# Editing an antibody against an ATP synthase delta/epsilon domain

The antibody covered a largely hydrophobic patch of beta strands, rich in isoleucine and tyrosine, with an exposed stretch of backbone and a small polar loop beside it. This surface belonged to an ATP synthase F1 complex delta/epsilon subunit N-terminal domain-containing protein from the Microgenomates group.

Target sequence: MNMTDELLTVEISSPDKQIWHGTAESVSSENSAGVFDILPFHANFITIIEDKPIKIKTLDKTEEFKFANSILYVSLNKVLIYTL

Starting antibody Fv: VH: QVQLVQSGAEVKKPGSSVKVSCKASGGIFALLALSWVRQAPGQGLEWMGGIIIAFDIINYAQKFQGRVTITADESTSTAYMELSSLRSEDTAVYYCARLMIKDGSPGGLDIWGQGTMVTVSS VL: DIQMTQSPSTLSASVGDRVTITCRASQSISNELAWYQQKPGKAPKLLIYKASNLQSGVPSRFSGSGSGTEFTLTISSLQPDDFATYYCQQLYDDEHTFGGGTKVEIK

Folding the sequences together gives this model.
Amino acid sequence: MNMTDELLTVEISSPDKQIWHGTAESVSSENSAGVFDILPFHANFITIIEDKPIKIKTLDKTEEFKFANSILYVSLNKVLIYTL
Amino acid sequence: QVQLVQSGAEVKKPGSSVKVSCKASGGIFALLALSWVRQAPGQGLEWMGGIIIAFDIINYAQKFQGRVTITADESTSTAYMELSSLRSEDTAVYYCARLMIKDGSPGGLDIWGQGTMVTVSS
Amino acid sequence: DIQMTQSPSTLSASVGDRVTITCRASQSISNELAWYQQKPGKAPKLLIYKASNLQSGVPSRFSGSGSGTEFTLTISSLQPDDFATYYCQQLYDDEHTFGGGTKVEIK
């Protein structure tokens, strides 16, 4: 199995709409403990993100989002982000 | 600043169901994770299940699987726990509590509702 | 599920005593353990999170230690307000089990 072919699936949503959906090599942001990076095969993870950039590195480019309040959840190469 | 206010005491007959509400205020409801915990008279704390509201991710204790249903209604900022097929052993105080998220994982239950006494008697 | 065994179930102590309560997990839970205090008729109060971190507003005489399968809650000098029941809880997996409790009584 070639582990470098695995990507994260990433979904950013709000109550009203899906803000972003795609695949990524990594998702990075910051919580109260500092900067974190999510790569494929990351352990389960859940955090609140307050007014910090969320960077999604795709194969083509890095997308960047910033929200006042978000919750981020990671399981089984899936990254779910909910914002208001 | 988050507050959790639960519905009032209930008296139920064996075989029936109870639905306890937990209304949240002072925060952003969709960003909460909540747990349901019960305590029979003179007994210890028993975790029943929890919900991560934003994603509708719900986990139940194996003991209650099939009898407990946890839901949330974002329009009213209210979570619910329903326990079916009640028996006298289900007589307890039922709590909802906020699961504090710290440094990438759950930290503990830092805000508790006042509790709801449910009495099951024939 | 992960079983949490708490000991002792009851402990008699005097004001000023050093009190130690233990909690053992049936498998490693890393540091994913919380401690609670509960007084009769009241909801539990979070004391310690992630094995050793003191929750805001909790007196410094409370401390937690341990990792893996063995954890302790220590009260360095017991005060009258500390006569209560104490619970541990693991938060490592998806079923967040409590220990059976330790009642700390006046000697």
């Amino acid at each position: 199995m070639n582990m470098t072919d695995e990507l994260l699936t990433v979904e950013i949503s709000s109550p009203d709409k899906q803000i972003w959906h795609g695949t990524a090599e990594s998702v990075s942001s910051e919580n109260s403990a500092g900067v974190f990076d999510i790569l494929p095969f990351h352990a389960n993870f859940i955090t609140i993100i307050e007014d910090k950039p969320i960077k999604i590195k795709t194969l083509d480019k890095t997308e960047e989002f910033k929200f006042a309040n978000s919750i981020l959840y990671v399981s089984l190469n899936k990254v779910l982000i909910y914002t208001l | 600043q988050v507050q959790l206010v639960q519905s009032g005491a209930e008296v139920k007959k064996p075989g029936s169901s109870v639905k306890v509400s937990c209304k949240a205020s002072g925060g952003i409801f969709a960003l909460l994770a909540l747990s349901w915990v019960r305590q029979a008279p003179g007994q210890g704390l028993e975790w029943m299940g929890g919900i991560i509201i934003a994603f509708d991710i719900i986990n139940y204790a194996q003991k209650f699987q099939g009898r407990v249903t946890i839901t949330a209604d974002e329009s009213t900022s209210t979570a619910y726990m329903e326990l079916s097929s009640l028996r006298s052993e289900d007589t307890a105080v039922y709590y909802c509590a906020r699961l504090m998220i710290k440094d990438g994982s759950p930290g503990g239950l830092d805000i508790w509702g006042q509790g709801t006494m449910v009495t099951v008697s024939s | 599920d992960i079983q949490m065994t708490q000991s002792p179930s009851t402990l008699s102590a005097s004001v000023g005593d050093r009190v130690t309560i233990t909690c053992r997990a049936s498998q490693s839970i890393s540091n994913e353990l919380a401690w609670y205090q509960q007084k009769p008729g009241k909801a539990p109060k979070l004391l310690i999170y992630k094995a050793s971190n003191l929750q805001s507003g909790v007196p410094s005489r409370f401390s937690g230690s341990g990792s893996g399968t063995e954890f302790t809650l220590t009260i360095s000098s017991l005060q009258p307000d500390d006569f209560a029941t104490y619970y541990c809880q693991q938060l490592y997996d998806d079923e967040h089990t409590f220990g059976g409790g330790t009642k700390v009584e006046i000697k």

All structures and outcomes were computed rather than measured, with edits judged by how a structure predictor scored the interface. Numbering is sequential along each chain and follows no antibody scheme. Each trial was compared with the parent, the best design up to that point.

## Trial 1: heavy-chain L31H and A54V

Heavy-chain L31, in CDR-H1, lay against target I71 and L84, while A54, in CDR-H2, met target Y82. Together, L31H and A54V were predicted to be severely damaging. The model could not place the antibody reliably, so a mismatch between polar histidine and the hydrophobic patch remained a guess.

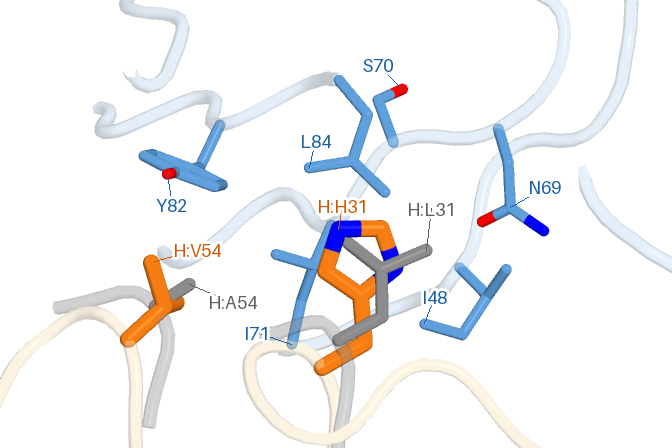
Heavy-chain L31H and A54V near target I71, Y82 and L84, with old side chains gray, new ones orange and target residues blue. The close-ups each come from a single predicted structure, whose polar contacts are dashed; the discussion ignores those that don't recur across predictions.

## Trial 2: heavy-chain A54S and F55L

Beside the contact between heavy-chain A54 and target Y82, heavy-chain F55 spanned target I71, Y73, L80, I81 and Y82. The variant greatly underperformed in silico. Serine still met Y82, but leucine reached only I71 and Y73, suggesting that the aromatic ring filled space leucine could not.

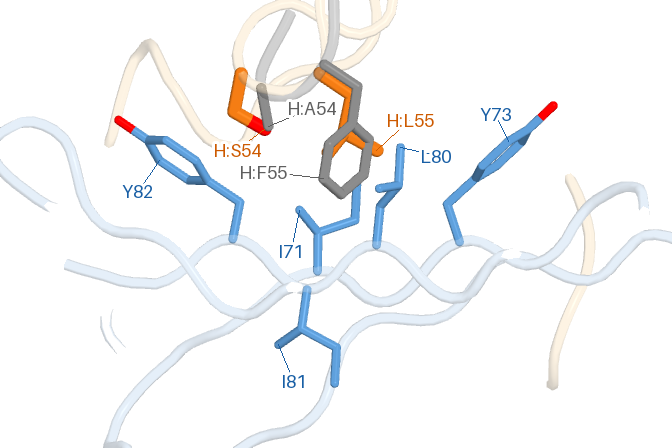
Heavy-chain F55L and A54S with target I71, Y73, L80, I81 and Y82.

## Trial 3: heavy-chain G104E and S105F

In CDR-H3, heavy-chain G104 and S105 formed backbone hydrogen bonds with the backbone of target I46. The edited design was inferior by the score. Glutamate rested on target F45 and phenylalanine grazed I46. Losing the backbone pairing probably outweighed new contacts with target T47 and I48.

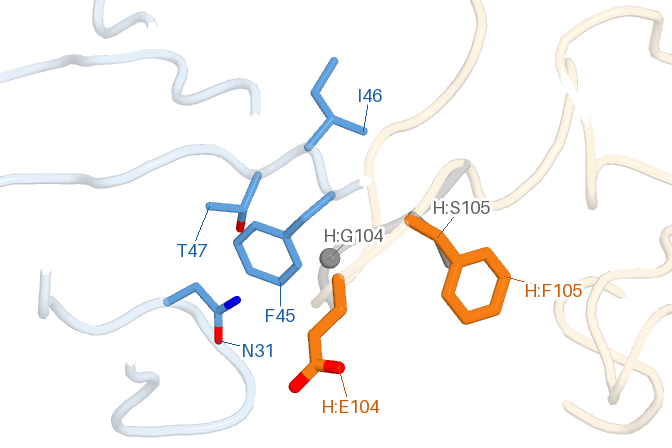
Heavy-chain G104E and S105F beside target F45, I46 and T47.

## Trial 4: heavy-chain I28G, F55L and G104K

Heavy-chain I28, in CDR-H1, touched target N69 and L84, while heavy-chain F55 covered the hydrophobic patch and G104 paired with target I46. This combination was far less likely to bind, by the model. No dependable structure emerged, though the smaller residues at 28 and 55 may have sacrificed packing.

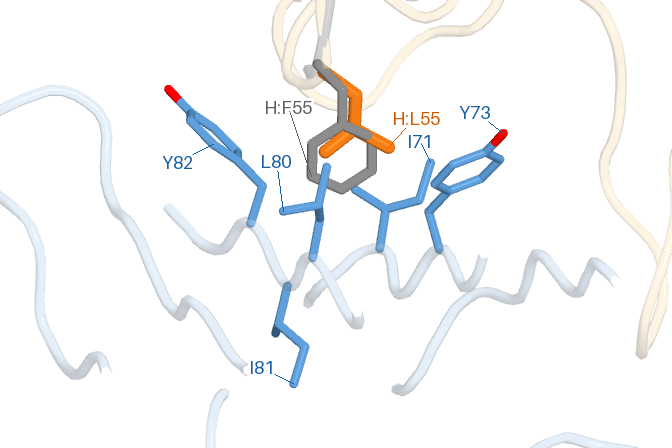
Heavy-chain F55L against target I71, Y73 and Y82.

## Trial 5: heavy-chain L31R and D103L

Heavy-chain L31 contacted target I71 and L84, and D103, in CDR-H3, touched target A33. The score placed this pair far below the parent. Arginine shifted to target I48 and N69, hydrogen-bonding to the latter, while leucine found no stable partner. Heavy-chain S105 also lost its backbone bond. The new polar contact apparently could not repay these losses.

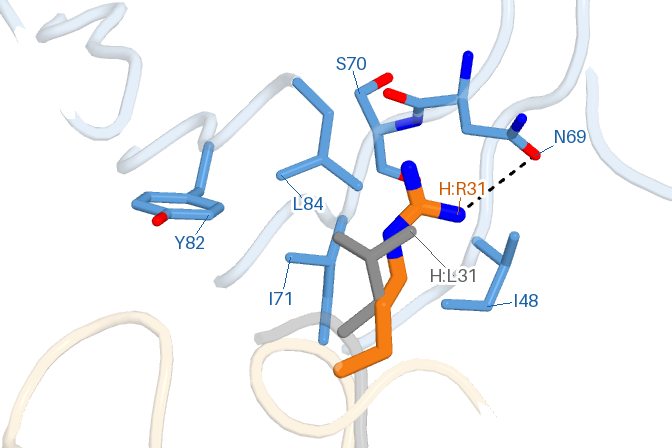
Heavy-chain L31R among target I48, N69, I71 and L84.

## Trial 6: heavy-chain I28H and light-chain N53T

Heavy-chain I28 sat against target N69 and L84, whereas light-chain N53, in CDR-L2, had no persistent contact. The edits were predicted to be advantageous, and both were carried forward. Histidine kept the L84 contact and threonine stayed off the target. Heavy-chain L31, I101 and D103 gained contacts with target Y82, I48 and N31, respectively. The loops may have settled better, but neither edit could be credited alone.

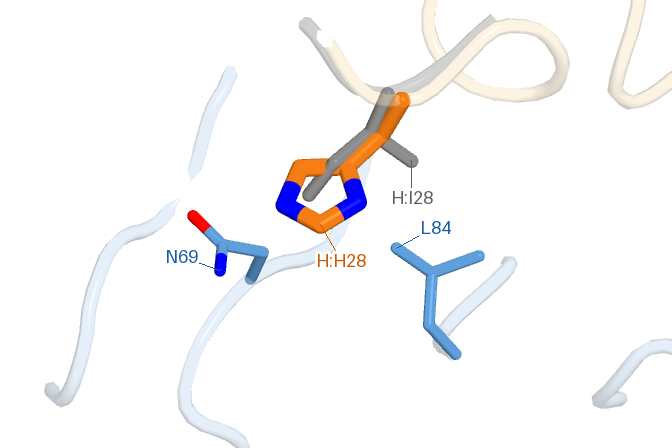
Heavy-chain I28H beside target N69 and L84.

## Trial 7: heavy-chain F55I, D103N and G104W

Heavy-chain D103 now lay along target N31, S32 and A33, hydrogen-bonding to S32. Heavy-chain F55 still covered the patch, and G104 paired with target I46. Replacing all three was severely damaging in the prediction. The binding geometry was unresolved; removing the central ring and crowding the backbone pairing were both plausible causes.

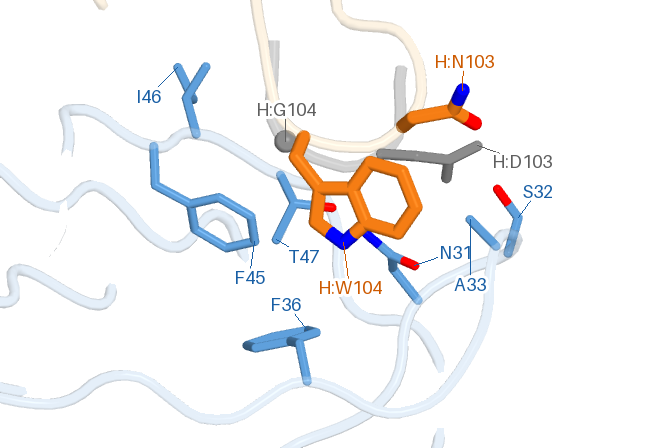
Heavy-chain D103N and G104W near target S32, F45 and I46.

## Trial 8: heavy-chain L31F, A54S and G104I

Heavy-chain L31 touched target I71, Y82 and L84, while heavy-chain A54 met Y82 and G104 bonded to target I46. The result was far inferior by the score. Phenylalanine additionally reached target N69 and S70, and serine kept Y82, but heavy-chain positions 104 and 105 lost their backbone bonds. Branched isoleucine may have resisted a loop shape that glycine allowed.

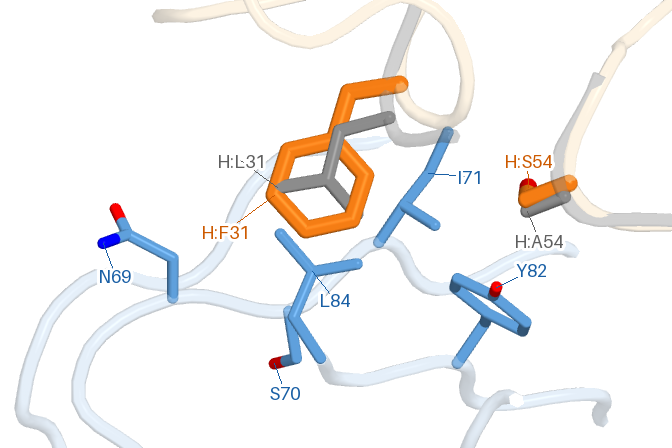
Heavy-chain L31F and A54S with target N69, S70, I71, Y82 and L84.

## Trial 9: heavy-chain F55A and D103W

Heavy-chain F55 lay across the strands around target I71 and Y73, and heavy-chain D103 bonded to target S32. In silico, the variant underperformed badly. It had no trustworthy placement, although cutting phenylalanine back to a methyl group would be expected to leave a hollow.

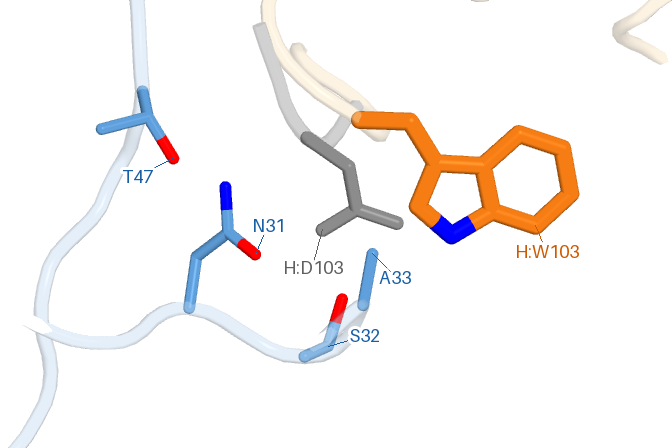
Heavy-chain D103W near target N31, S32, A33 and T47.

## Trial 10: heavy-chain L32M, M100L and P106I

Heavy-chain L32, in CDR-H1, and M100, in CDR-H3, made no lasting contact, and P106 only brushed target I46. This design outperformed the parent in silico, and all three edits were kept. The new residues were similarly detached, but heavy-chain H28 gained contact with target N69, and heavy-chain framework residue E74 hydrogen-bonded to target Y82. Heavy-chain L31 and I101 gave up target Y82 and I48. An indirect effect on loop shape was possible, though the contacts did not settle it.

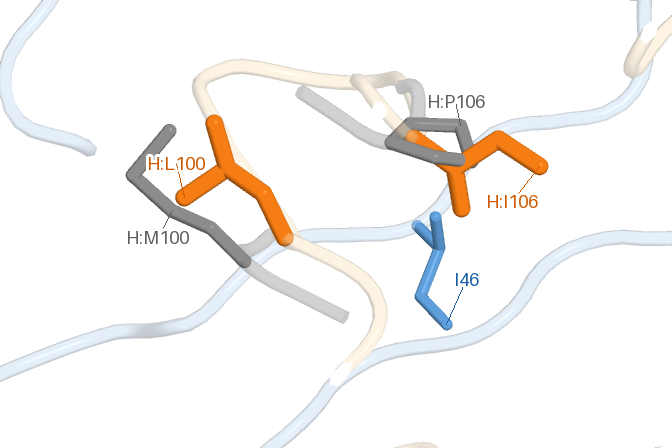
Heavy-chain P106I and M100L with target I46.

## Trial 11: heavy-chain I58T, D103G and L109V

Heavy-chain D103 hydrogen-bonded to target S32 and the backbone of A33, while heavy-chain I58 (CDR-H2) and L109 (CDR-H3) had no regular partner. The edits were predicted to be tolerated, scoring about level, and were not kept. Glycine only skimmed the target loop, while heavy-chain L31 and I106 gained packing on target Y82 and I46. The aspartate's bonds were either worth little or compensated.

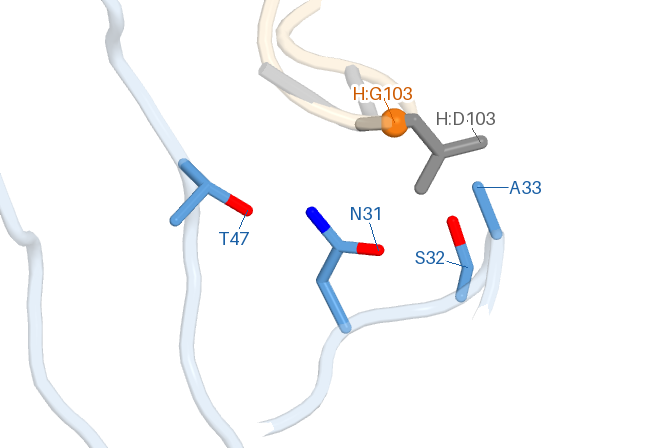
Heavy-chain D103G beside target N31, S32 and A33.

## Trial 12: heavy-chain A54H, I101Y and G104F

Heavy-chain A54 met target Y82; in CDR-H3, I101 rested on target I46 and T47, and heavy-chain G104 paired with I46. By the model, the variant was much less likely to bind. No reliable complex formed, perhaps because three new rings crowded the interface.

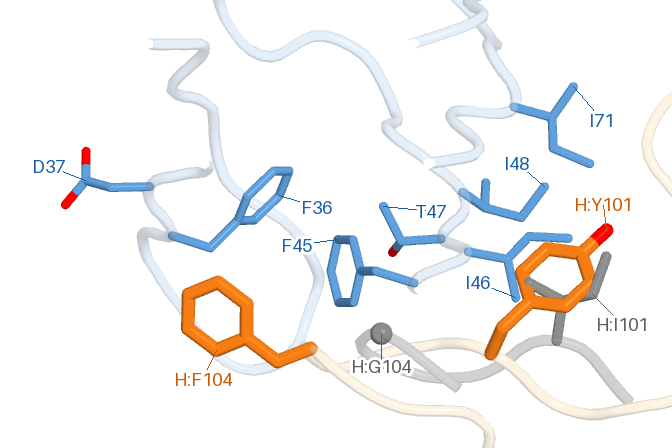
Heavy-chain G104F and I101Y near target F36, F45, I46 and I48.

## Trial 13: heavy-chain L31W, A54W and D103H

Heavy-chain L31 contacted target N69, S70, I71 and L84, with heavy-chain A54 on target Y82 and D103 on the polar loop. The prediction was one of severe damage. The antibody's position was too uncertain to interpret, though the tryptophans may have been too large.

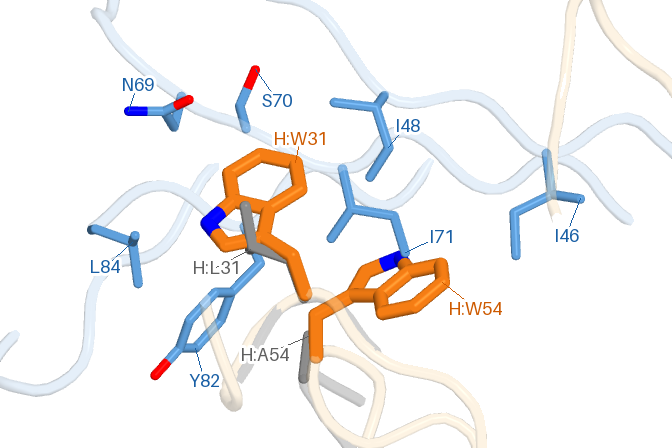
Heavy-chain L31W and A54W, overlaid on the parent's pose, near target I71, Y82 and L84.

## Trial 14: heavy-chain L31W, S105G and I106L

Heavy-chain L31 lay on target N69 through I71 and L84, while heavy-chain S105 bonded to target I46 and I106 grazed it. The design proved greatly inferior by the score. Glycine and leucine preserved their predecessors' contacts, but tryptophan lost target S70, and heavy-chain H28 and D103 lost packing on target N69 and N31. Bulk at position 31 may have displaced the loops, though added flexibility at 105 could also have mattered.

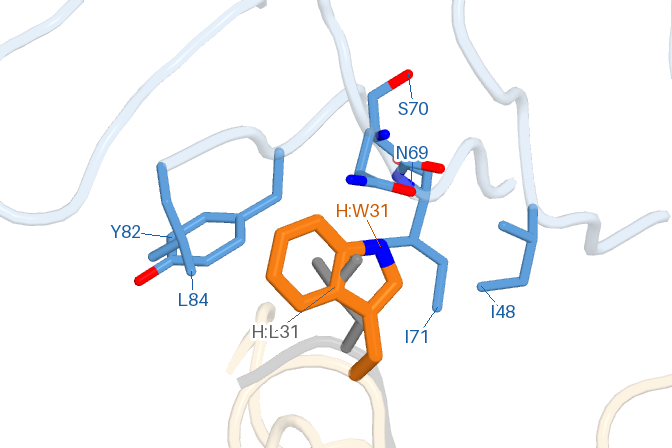
Heavy-chain L31W among target N69, S70, I71 and L84.

## Trial 15: heavy-chain I101F and G104F

Heavy-chain I101 touched target I46 and T47, near the backbone bond of heavy-chain G104. The pair underperformed by a wide margin in silico. F101 reached target I46, I48 and I71, and F104 spread over target N31, A33, G34, F36 and F45, but backbone pairing with I46 disappeared. Broader packing seemed a poor substitute for it.

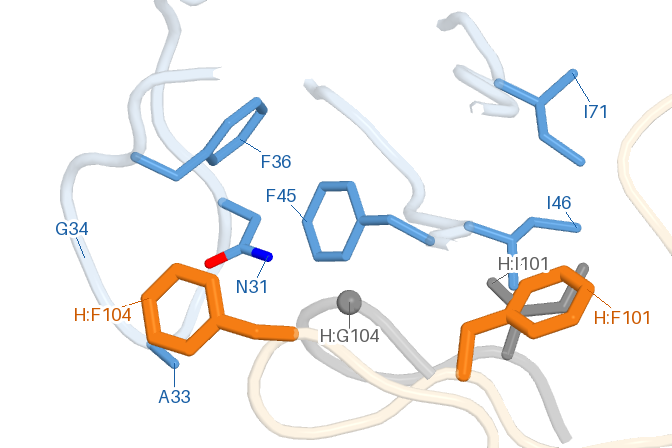
Heavy-chain G104F and I101F with target F36, F45, I46 and I71.

## Trial 16: heavy-chain A54F, D103S and I106E

Heavy-chain A54, D103 and I106 respectively touched target Y82, bonded to the polar loop and brushed target I46. Their replacement was predicted to be highly damaging. Phenylalanine stayed on Y82, serine bonded to target S32, and glutamate hardly met I46. Heavy-chain E74 lost its bond to Y82. Crowding at 54 or charge beside a hydrophobic residue could have been responsible.

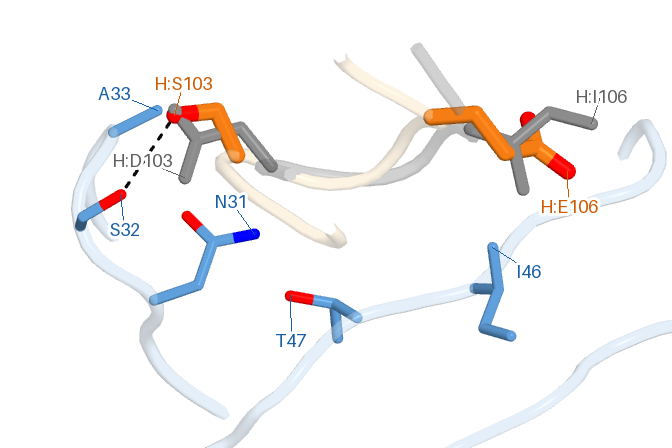
Heavy-chain D103S and I106E near target S32, A33 and I46.

## Trial 17: heavy-chain G104D and S105T

Heavy-chain G104 and S105 paired with the backbone of target I46. The model rated the variant less likely to bind. Aspartate leaned on target F45 and threonine scarcely reached I46. Heavy-chain D103 gained backbone hydrogen bonds to target N31 and T47, which apparently did not replace the lost pairing.

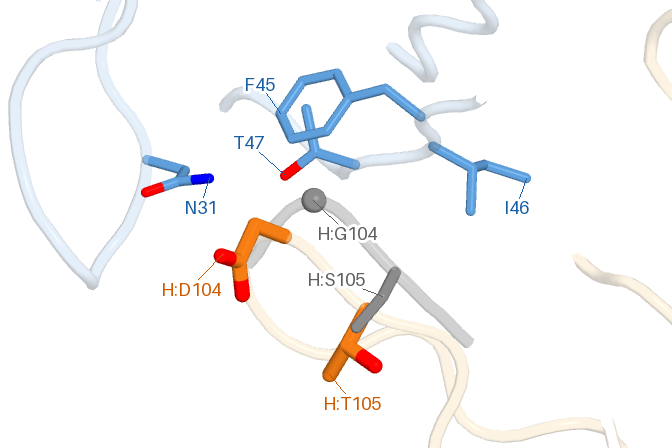
Heavy-chain G104D and S105T beside target N31, F45, I46 and T47.

## The design with heavy-chain I28H, L32M, M100L, P106I and light-chain N53T

The best design combined the edits of trials 6 and 10. It was superior to the start by the score, with a confidently predicted interface.

Final sequence: VH: QVQLVQSGAEVKKPGSSVKVSCKASGGHFALMALSWVRQAPGQGLEWMGGIIIAFDIINYAQKFQGRVTITADESTSTAYMELSSLRSEDTAVYYCARLLIKDGSIGGLDIWGQGTMVTVSS VL: DIQMTQSPSTLSASVGDRVTITCRASQSISNELAWYQQKPGKAPKLLIYKASTLQSGVPSRFSGSGSGTEFTLTISSLQPDDFATYYCQQLYDDEHTFGGGTKVEIK

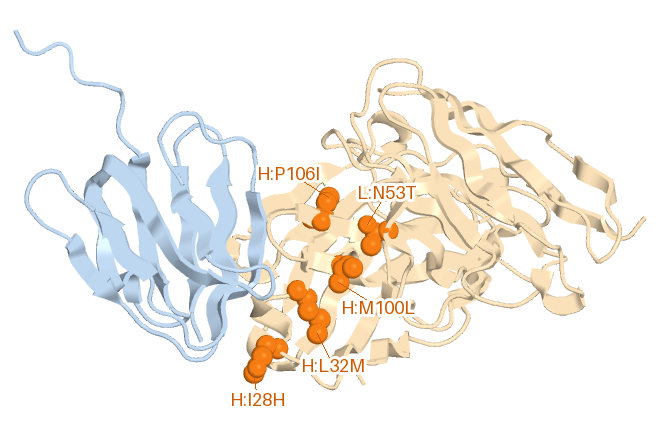
The final complex, with the target pale blue, the antibody pale orange and side chains that differ from the start as orange spheres.

The predictions favored hydrophobic coverage of the target's strands by the heavy chain: phenylalanine at 55 over target I71, Y73 and L80 through Y82, leucine at 31 against target I71 and L84, and small alanine at 54. Heavy-chain isoleucines 52, 57 and 101 extended that coverage around target Y73 and I46. At the rim, heavy-chain H28 and E74 hydrogen-bonded to target N69 and Y82, while heavy-chain D103 appeared replaceable.

They also favored pairing the backbone of heavy-chain 104 and 105 with target I46, with glycine at 104. Because every trial combined edits, these preferences remained inferences. The predictions argued against shrinking heavy-chain F55, adding bulk or polarity at heavy-chain 31 or 54, and trading the backbone pairing for more side-chain contact.